# Nanobody mutations at the surface of a DUF1349 protein

A tryptophan marked the binding site on this target, a DUF1349 domain-containing protein from Ilumatobacter. The surrounding loops and strands carried several aspartates and arginines. The binder was a nanobody.

Target sequence: MQLSDPFPLGGPPFDWLDDVGDATFEGGLLTMQAAPKTDWFNDPAGSARVANAPALMCRVSGNFQLEATINVDFAATFDAGVLFIHQTADDWAKLCFERDPTGQPMVVTVVTRGVSDDSNEPAVMGNTVRVRISRFGTALAFHYARSGLDGTTSWALSRLFALRSPALPMRAGFLTQSPTGNGCAARFSEIVFAATTLLDPRDGS

Starting nanobody: EVQLVESGGGLVQTGDSLRLSCAASGSTFSLYRMAWFRQAPGKQRELVARVGFSGSLEYADFAKVRFTISRDTAKQTVYLQMSSLRPEDTAVYYCAVDYGFDNYWGQGTQVTVSS

This is the structural model for those sequences.
Amino acid sequence: MQLSDPFPLGGPPFDWLDDVGDATFEGGLLTMQAAPKTDWFNDPAGSARVANAPALMCRVSGNFQLEATINVDFAATFDAGVLFIHQTADDWAKLCFERDPTGQPMVVTVVTRGVSDDSNEPAVMGNTVRVRISRFGTALAFHYARSGLDGTTSWALSRLFALRSPALPMRAGFLTQSPTGNGCAARFSEIVFAATTLLDPRDGS
Amino acid sequence: EVQLVESGGGLVQTGDSLRLSCAASGSTFSLYRMAWFRQAPGKQRELVARVGFSGSLEYADFAKVRFTISRDTAKQTVYLQMSSLRPEDTAVYYCAVDYGFDNYWGQGTQVTVSS
Repeated sequence: MQLSDPFPLGGPPFDWLDDVGDATFEGGLLTMQAAPKTDWFNDPAGSARVANAPALMCRVSGNFQLEATINVDFAATFDAGVLFIHQTADDWAKLCFERDPTGQPMVVTVVTRGVSDDSNEPAVMGNTVRVRISRFGTALAFHYARSGLDGTTSWALSRLFALRSPALPMRAGFLTQSPTGNGCAARFSEIVFAATTLLDPRDGS
Repeated sequence: EVQLVESGGGLVQTGDSLRLSCAASGSTFSLYRMAWFRQAPGKQRELVARVGFSGSLEYADFAKVRFTISRDTAKQTVYLQMSSLRPEDTAVYYCAVDYGFDNYWGQGTQVTVSS
């Protein structure tokens, strides 16, 4: 791995979950290159399990928040930059900034407890969005940032959930995927990792 | 909970082949990254081979020509096929659920290769 310290002062070190990927960290910017035909997906119809997108991850314990701005050079359907939570091959979750089949970028969340349970948020203008994973107790929340007409930023709750096995080791981090394409670049900036918790997951505070 | 039972170790001669088995009980072993490690006397435990979440295989340099890891999902078993064994392969071989930081270990099986 070419990264020296991908987190702000006091954060844990990151390493590859399994397969080694292509990542650089410079000046607070994490750039990841997805290889062709890479994904994490446990087809709810049971026909496929895919786990070949490399993920740059750290061990997490207790409450935490992982926050980043994701920028993606979308080239094909389902290209995405992702904040990722992982325990086992069947227990994981993705908070994706992803291109849909009509060419629209959007936040897509996938919670996998055996099989994958996908949910789409409304389309995002442009190729940049700010997102956050939060853990509080045994629960997890996914948020994304929306800009109000008055220029203020607010957190929208996308998912509030738990994985099946809270006692198993958990990792959190980053991946980039190109499930139908020949690769894409994603950039993660303004990365914040904090051992803190939410006051209210519904409003993101 | 995962329980791991290694078998297939023993005393063999240089040049022999040996197949180690690791049966996973109490869970579906396909949920985990699985590995073989070994520990020779006076040495640290070292990776021999790993099968990853994608099905990708990783081998230590000493193993990549002579050893093969495989898994049989129907039997919930991971194997290590060892060929062209050498005295320096003498070690206790451990099956592991490989989390990378909180590995779950079997009790190990002894392999001894005589010259």

All structures and outcomes were computational predictions, and none was checked by experiment. Each mutant was compared with its parent, the best design up to that point. Numbering ran sequentially along each chain rather than by an antibody scheme.

## 1. L31→P

L31→P had far lower predicted affinity than the parent. In CDR1, L31 had packed against target D90 and formed a backbone hydrogen bond with target A89. Proline lacks an amide hydrogen and restricts the backbone, so it may have distorted this loop. The mutant could not be placed reliably on the target.

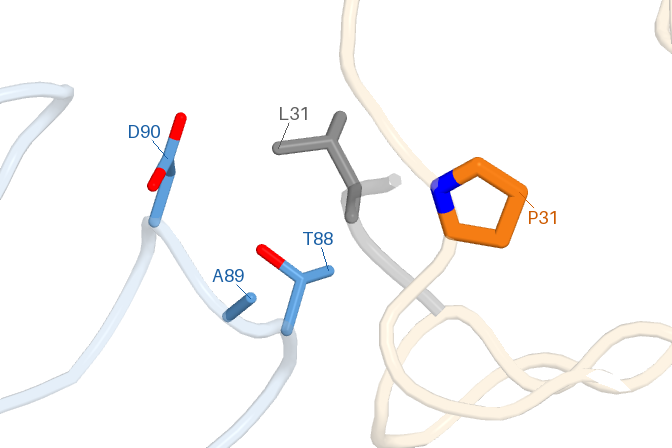
L31→P overlaid on the parent's pose near T88, A89 and D90, with the old side chain gray, the new one orange and target residues blue. These views use one predicted model apiece and draw its polar contacts as dashes; the text follows the consensus of the predictions, so the two can differ.

## 2. D102→K

In terms of predicted binding, D102→K was a large step backward. D102 in CDR3 had formed a salt bridge with target R59. Lysine presumably turned attraction into repulsion, and no dependable pose emerged.

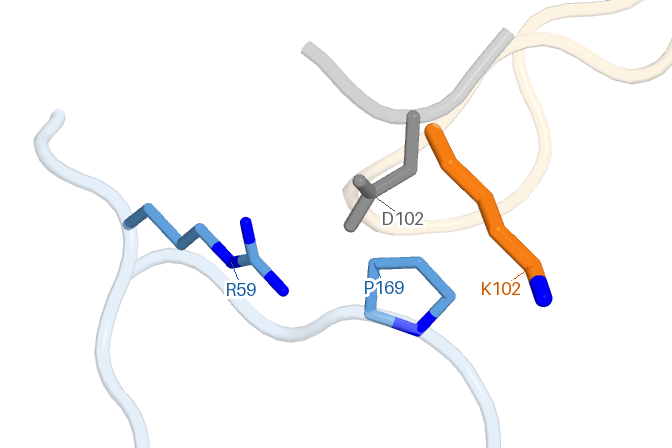
D102→K overlaid on the parent's pose near target R59 and P169.

## 3. F101→H

F101→H was likely a major setback for computed binding. The CDR3 phenylalanine had rested against target R59, P169 and R171. Histidine's smaller, more polar ring may have suited the proline and arginine side chains less well, though its placement was uncertain.

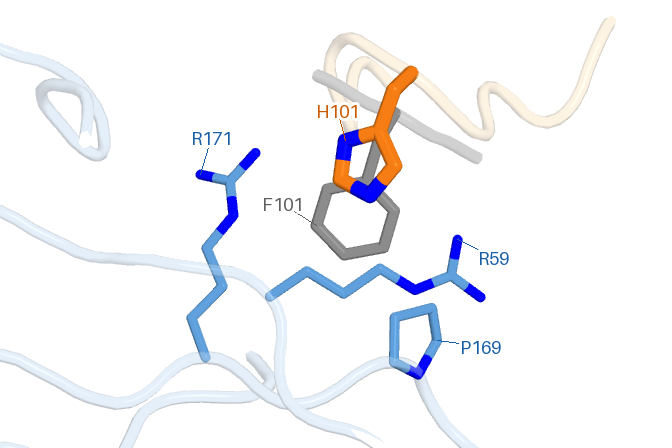
F101→H overlaid on the parent's pose near target R59, P169 and R171.

## 4. Y99→Q

Modelled affinity fell sharply with Y99→Q. Y99 in CDR3 had packed against target P169 and hydrogen-bonded through its backbone to target R171. Glutamine could in principle keep a backbone bond, so the missing ring was the likelier cause. The mutant's position remained unresolved.

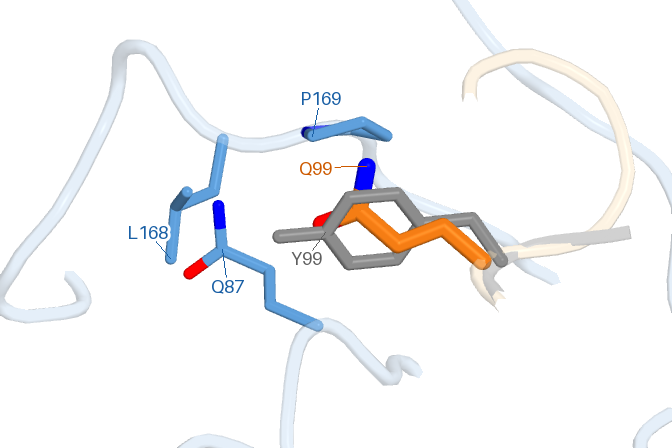
Y99→Q overlaid on the parent's pose near target Q87, L168 and P169.

## 5. F101→Y

For predicted binding, F101→Y was a step backward, though milder than histidine. It gave no trustworthy pose. Tyrosine retained the six-membered ring that had met target R59, P169 and R171 but added a hydroxyl. Both replacements thus suggested that polarity was unwelcome here.

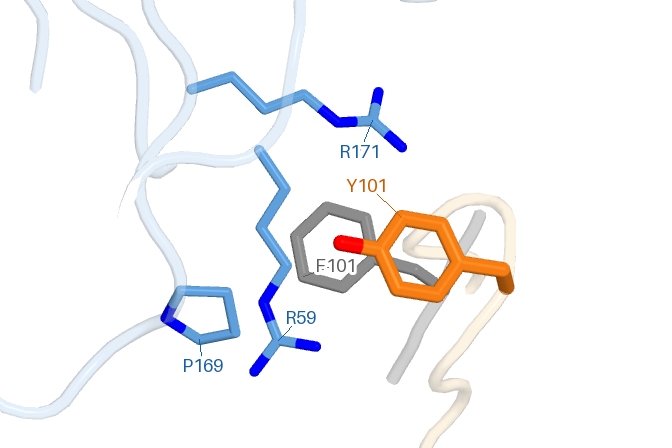
F101→Y overlaid on the parent's pose near target R59, P169 and R171.

## 6. S56→F

S56→F was expected to weaken binding severely. S56 in CDR2 had hydrogen-bonded to target D19. Phenylalanine offered that carboxylate a bulky ring with no hydrogen-bond donor, a plausible reason why no convincing complex resulted.

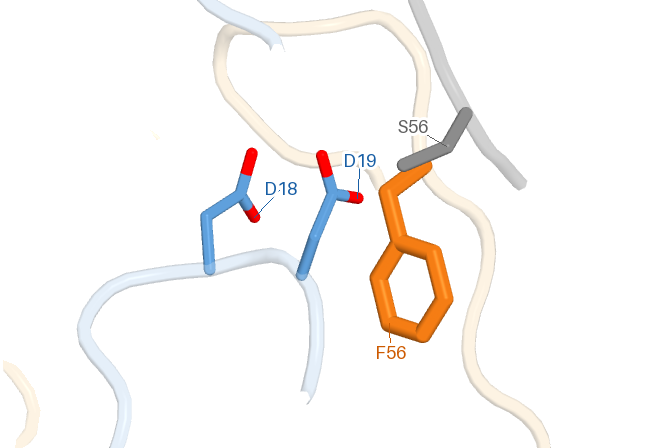
S56→F beside target D18 and D19.

## 7. S54→R

S54→R had much lower computed affinity than the parent. S54 in CDR2 had also hydrogen-bonded to target D19, while packing against target N52. Arginine can pair with aspartate, but was perhaps too long for this space. Its own contacts could not be established.

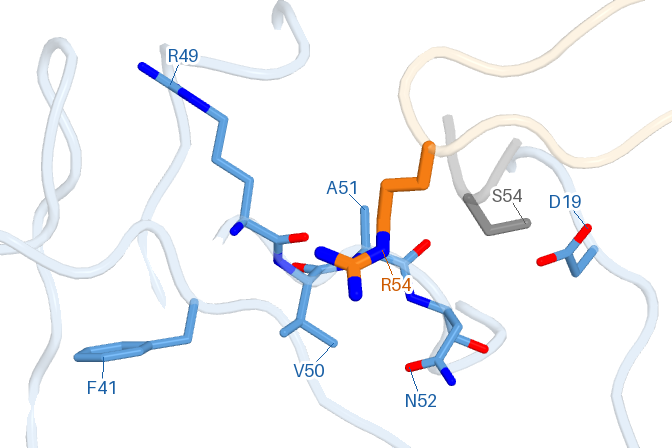
S54→R overlaid on the parent's pose near target D19, R49 and N52.

## 8. F53→I

In modelled binding, F53→I was a large loss. F53 in CDR2 had nestled among target L17, D18, W40, H86 and A89, with its backbone hydrogen-bonded to D18. Isoleucine, although hydrophobic, probably could not fill this pocket as a flat ring did. No reliable pose was found.

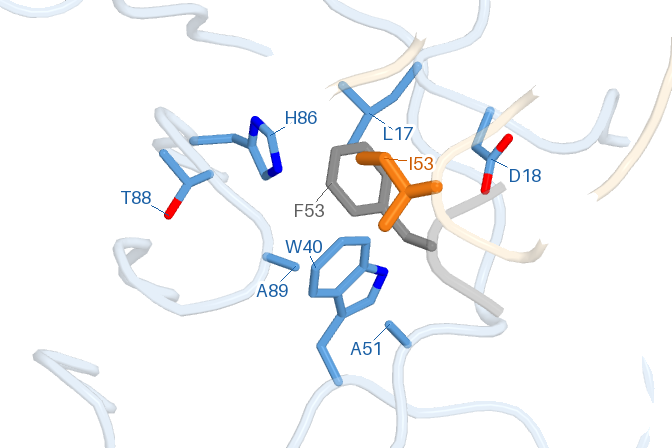
F53→I among target L17, D18, W40, H86 and A89.

## 9. S56→G

S56→G was likely a serious setback for predicted binding, and left the pose in doubt. Glycine added no bulk but removed the hydroxyl facing target D19. Taken with the phenylalanine mutant, this pointed to the lost hydrogen bond as the shared cause.

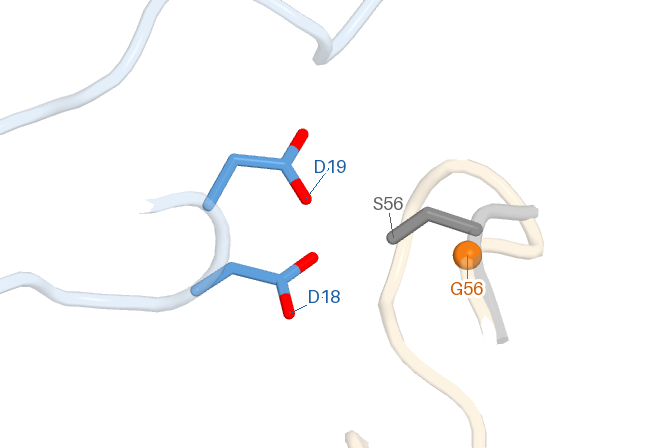
S56→G beside target D18 and D19.

## 10. Y32→E

Y32→E had far higher predicted affinity and became the new parent. In CDR1, Y32 had packed against target T88. E32 kept that contact, extended it to target A89 and hydrogen-bonded to the A89 backbone. The flexible, polar side chain may have fitted this edge better than a ring.

Other contacts shifted too. Binder D102 gained packing against target P169, binder L31 lost its contacts with target A89 and D90, and binder R33 lost a hydrogen bond to the backbone of target L17. The gain therefore could not be assigned to one bond.

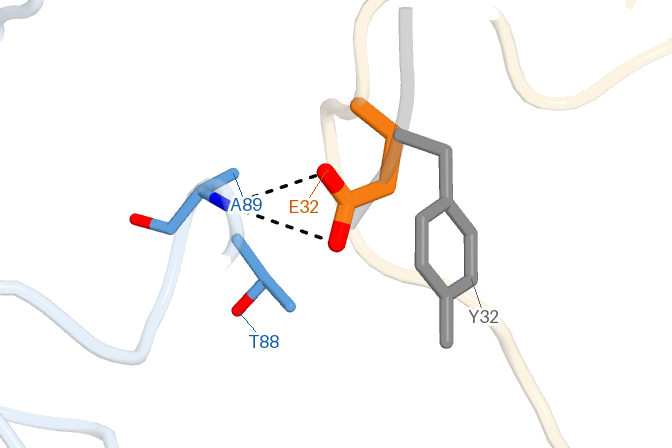
Y32→E beside target T88 and A89.

## 11. S30→T

In terms of computed binding, S30→T was a long step back from the new parent, with no credible pose. S30 in CDR1 had only grazed target R49, and threonine added just a methyl group. The contacts did not explain so large an effect.

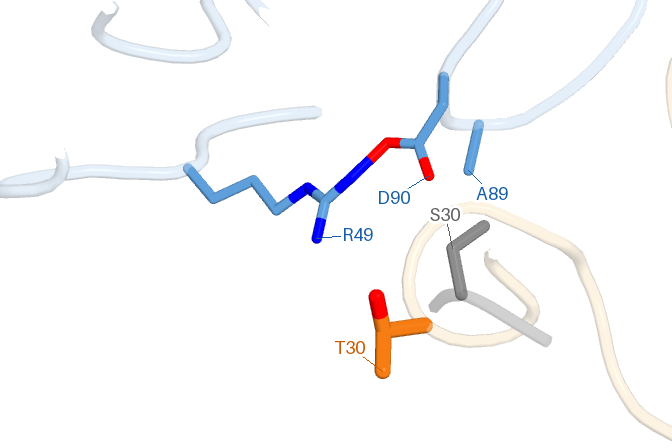
S30→T overlaid on the parent's pose near target R49, A89 and D90.

## 12. D102→E

D102→E was likely a wash for predicted binding and was not carried forward. Like aspartate, glutamate formed the salt bridge with target R59 and packed against target P169. Set beside the lysine mutant, this suggested that charge mattered more than length.

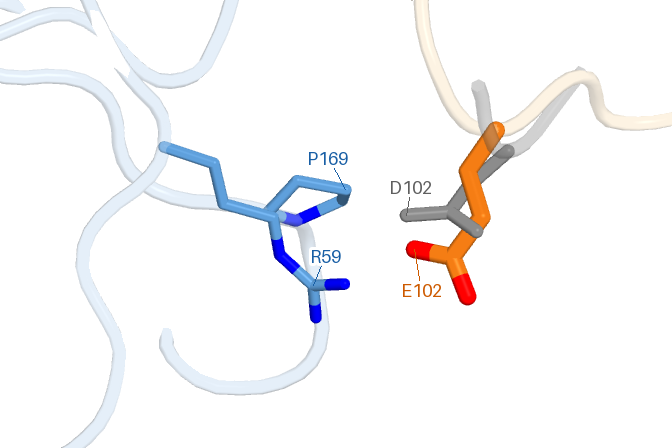
D102→E beside target R59 and P169.

## 13. G52→L

Modelled affinity was far lower for G52→L, which had no well-defined pose. G52 in CDR2 had made only marginal contact with target D18. Leucine may have crowded that aspartate or displaced the neighboring binder residue F53.

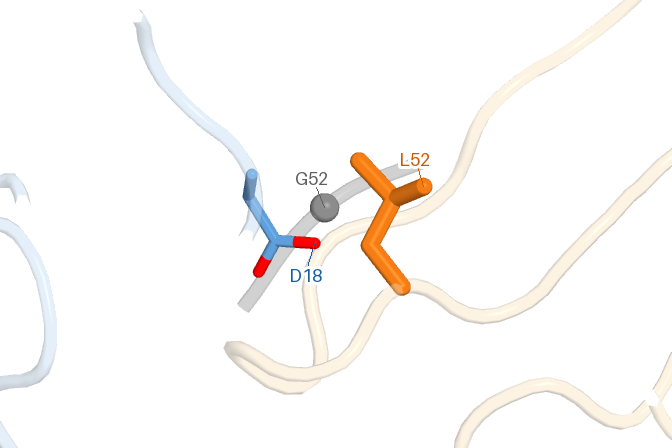
G52→L beside target D18.

## 14. G100→R

For expected binding, G100→R was a steep decline. G100 in CDR3 had just brushed target R171. Arginine may have brought like charges together or strained a turn that needed glycine; without a settled pose, these could not be distinguished.

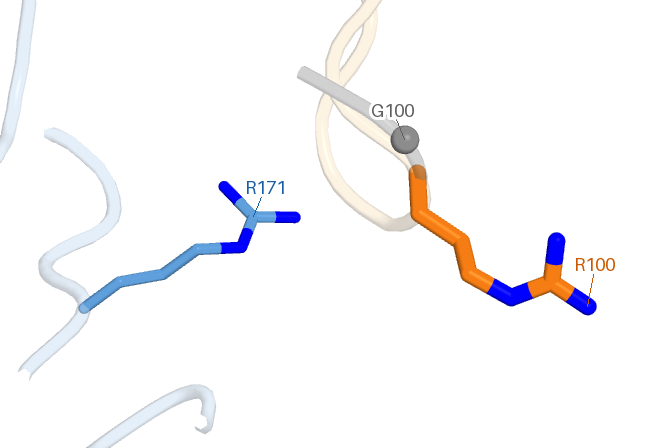
G100→R overlaid on the parent's pose near target R171.

## 15. L31→Y

L31→Y was likely an improvement in predicted binding and was retained. In the parent, L31 packed against target R49, and Y31 did the same. An aromatic ring can lie favorably against arginine's flat, charged group, which may account for the gain, although no new contact partner appeared.

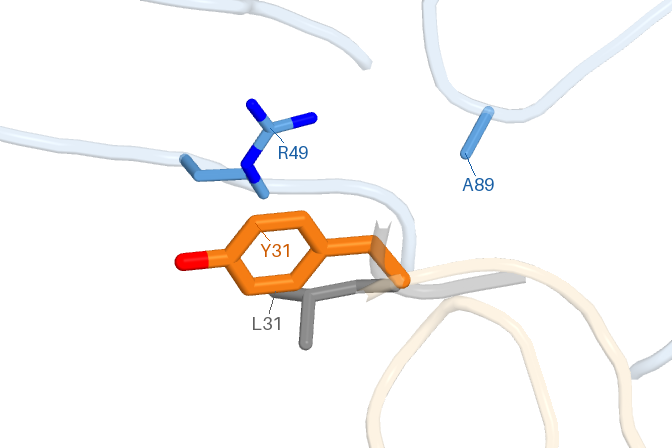
L31→Y beside target R49 and A89.

## The resulting design

The best design carried L31→Y/Y32→E. It was predicted to bind far better than the starting nanobody, with moderate confidence in the modelled interface.

Final nanobody: EVQLVESGGGLVQTGDSLRLSCAASGSTFSYERMAWFRQAPGKQRELVARVGFSGSLEYADFAKVRFTISRDTAKQTVYLQMSSLRPEDTAVYYCAVDYGFDNYWGQGTQVTVSS

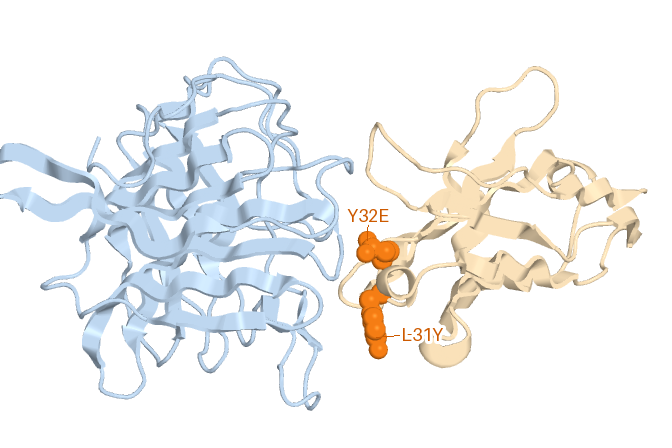
The final complex, with the target pale blue, the binder pale orange and the side chains at positions 31 and 32 as orange spheres.

## What the predictions favored

The predictions favored a CDR2 with an aromatic F53 in the target's W40 pocket and small hydroxyl side chains, S54 and S56, facing target D19. In CDR1, they favored tyrosine at 31 against target R49 and glutamate at 32 along target T88 and A89. Binder R33 paired with target D18 but was never varied.

In CDR3, either acidic residue at 102 suited target R59. Y99 and F101 were preferred to the replacements tried, although in the final model Y99 kept only its backbone bond to target R171 and F101 was no longer a clear contact.

The predictions disfavored positive charge near target R59 and R171, proline at binder position 31, more polar rings at 101 and loss of the hydroxyl at 56. Enlarging the binder's small residues S30, G52, S54 and G100 was also costly, even where they had scarcely reached the target.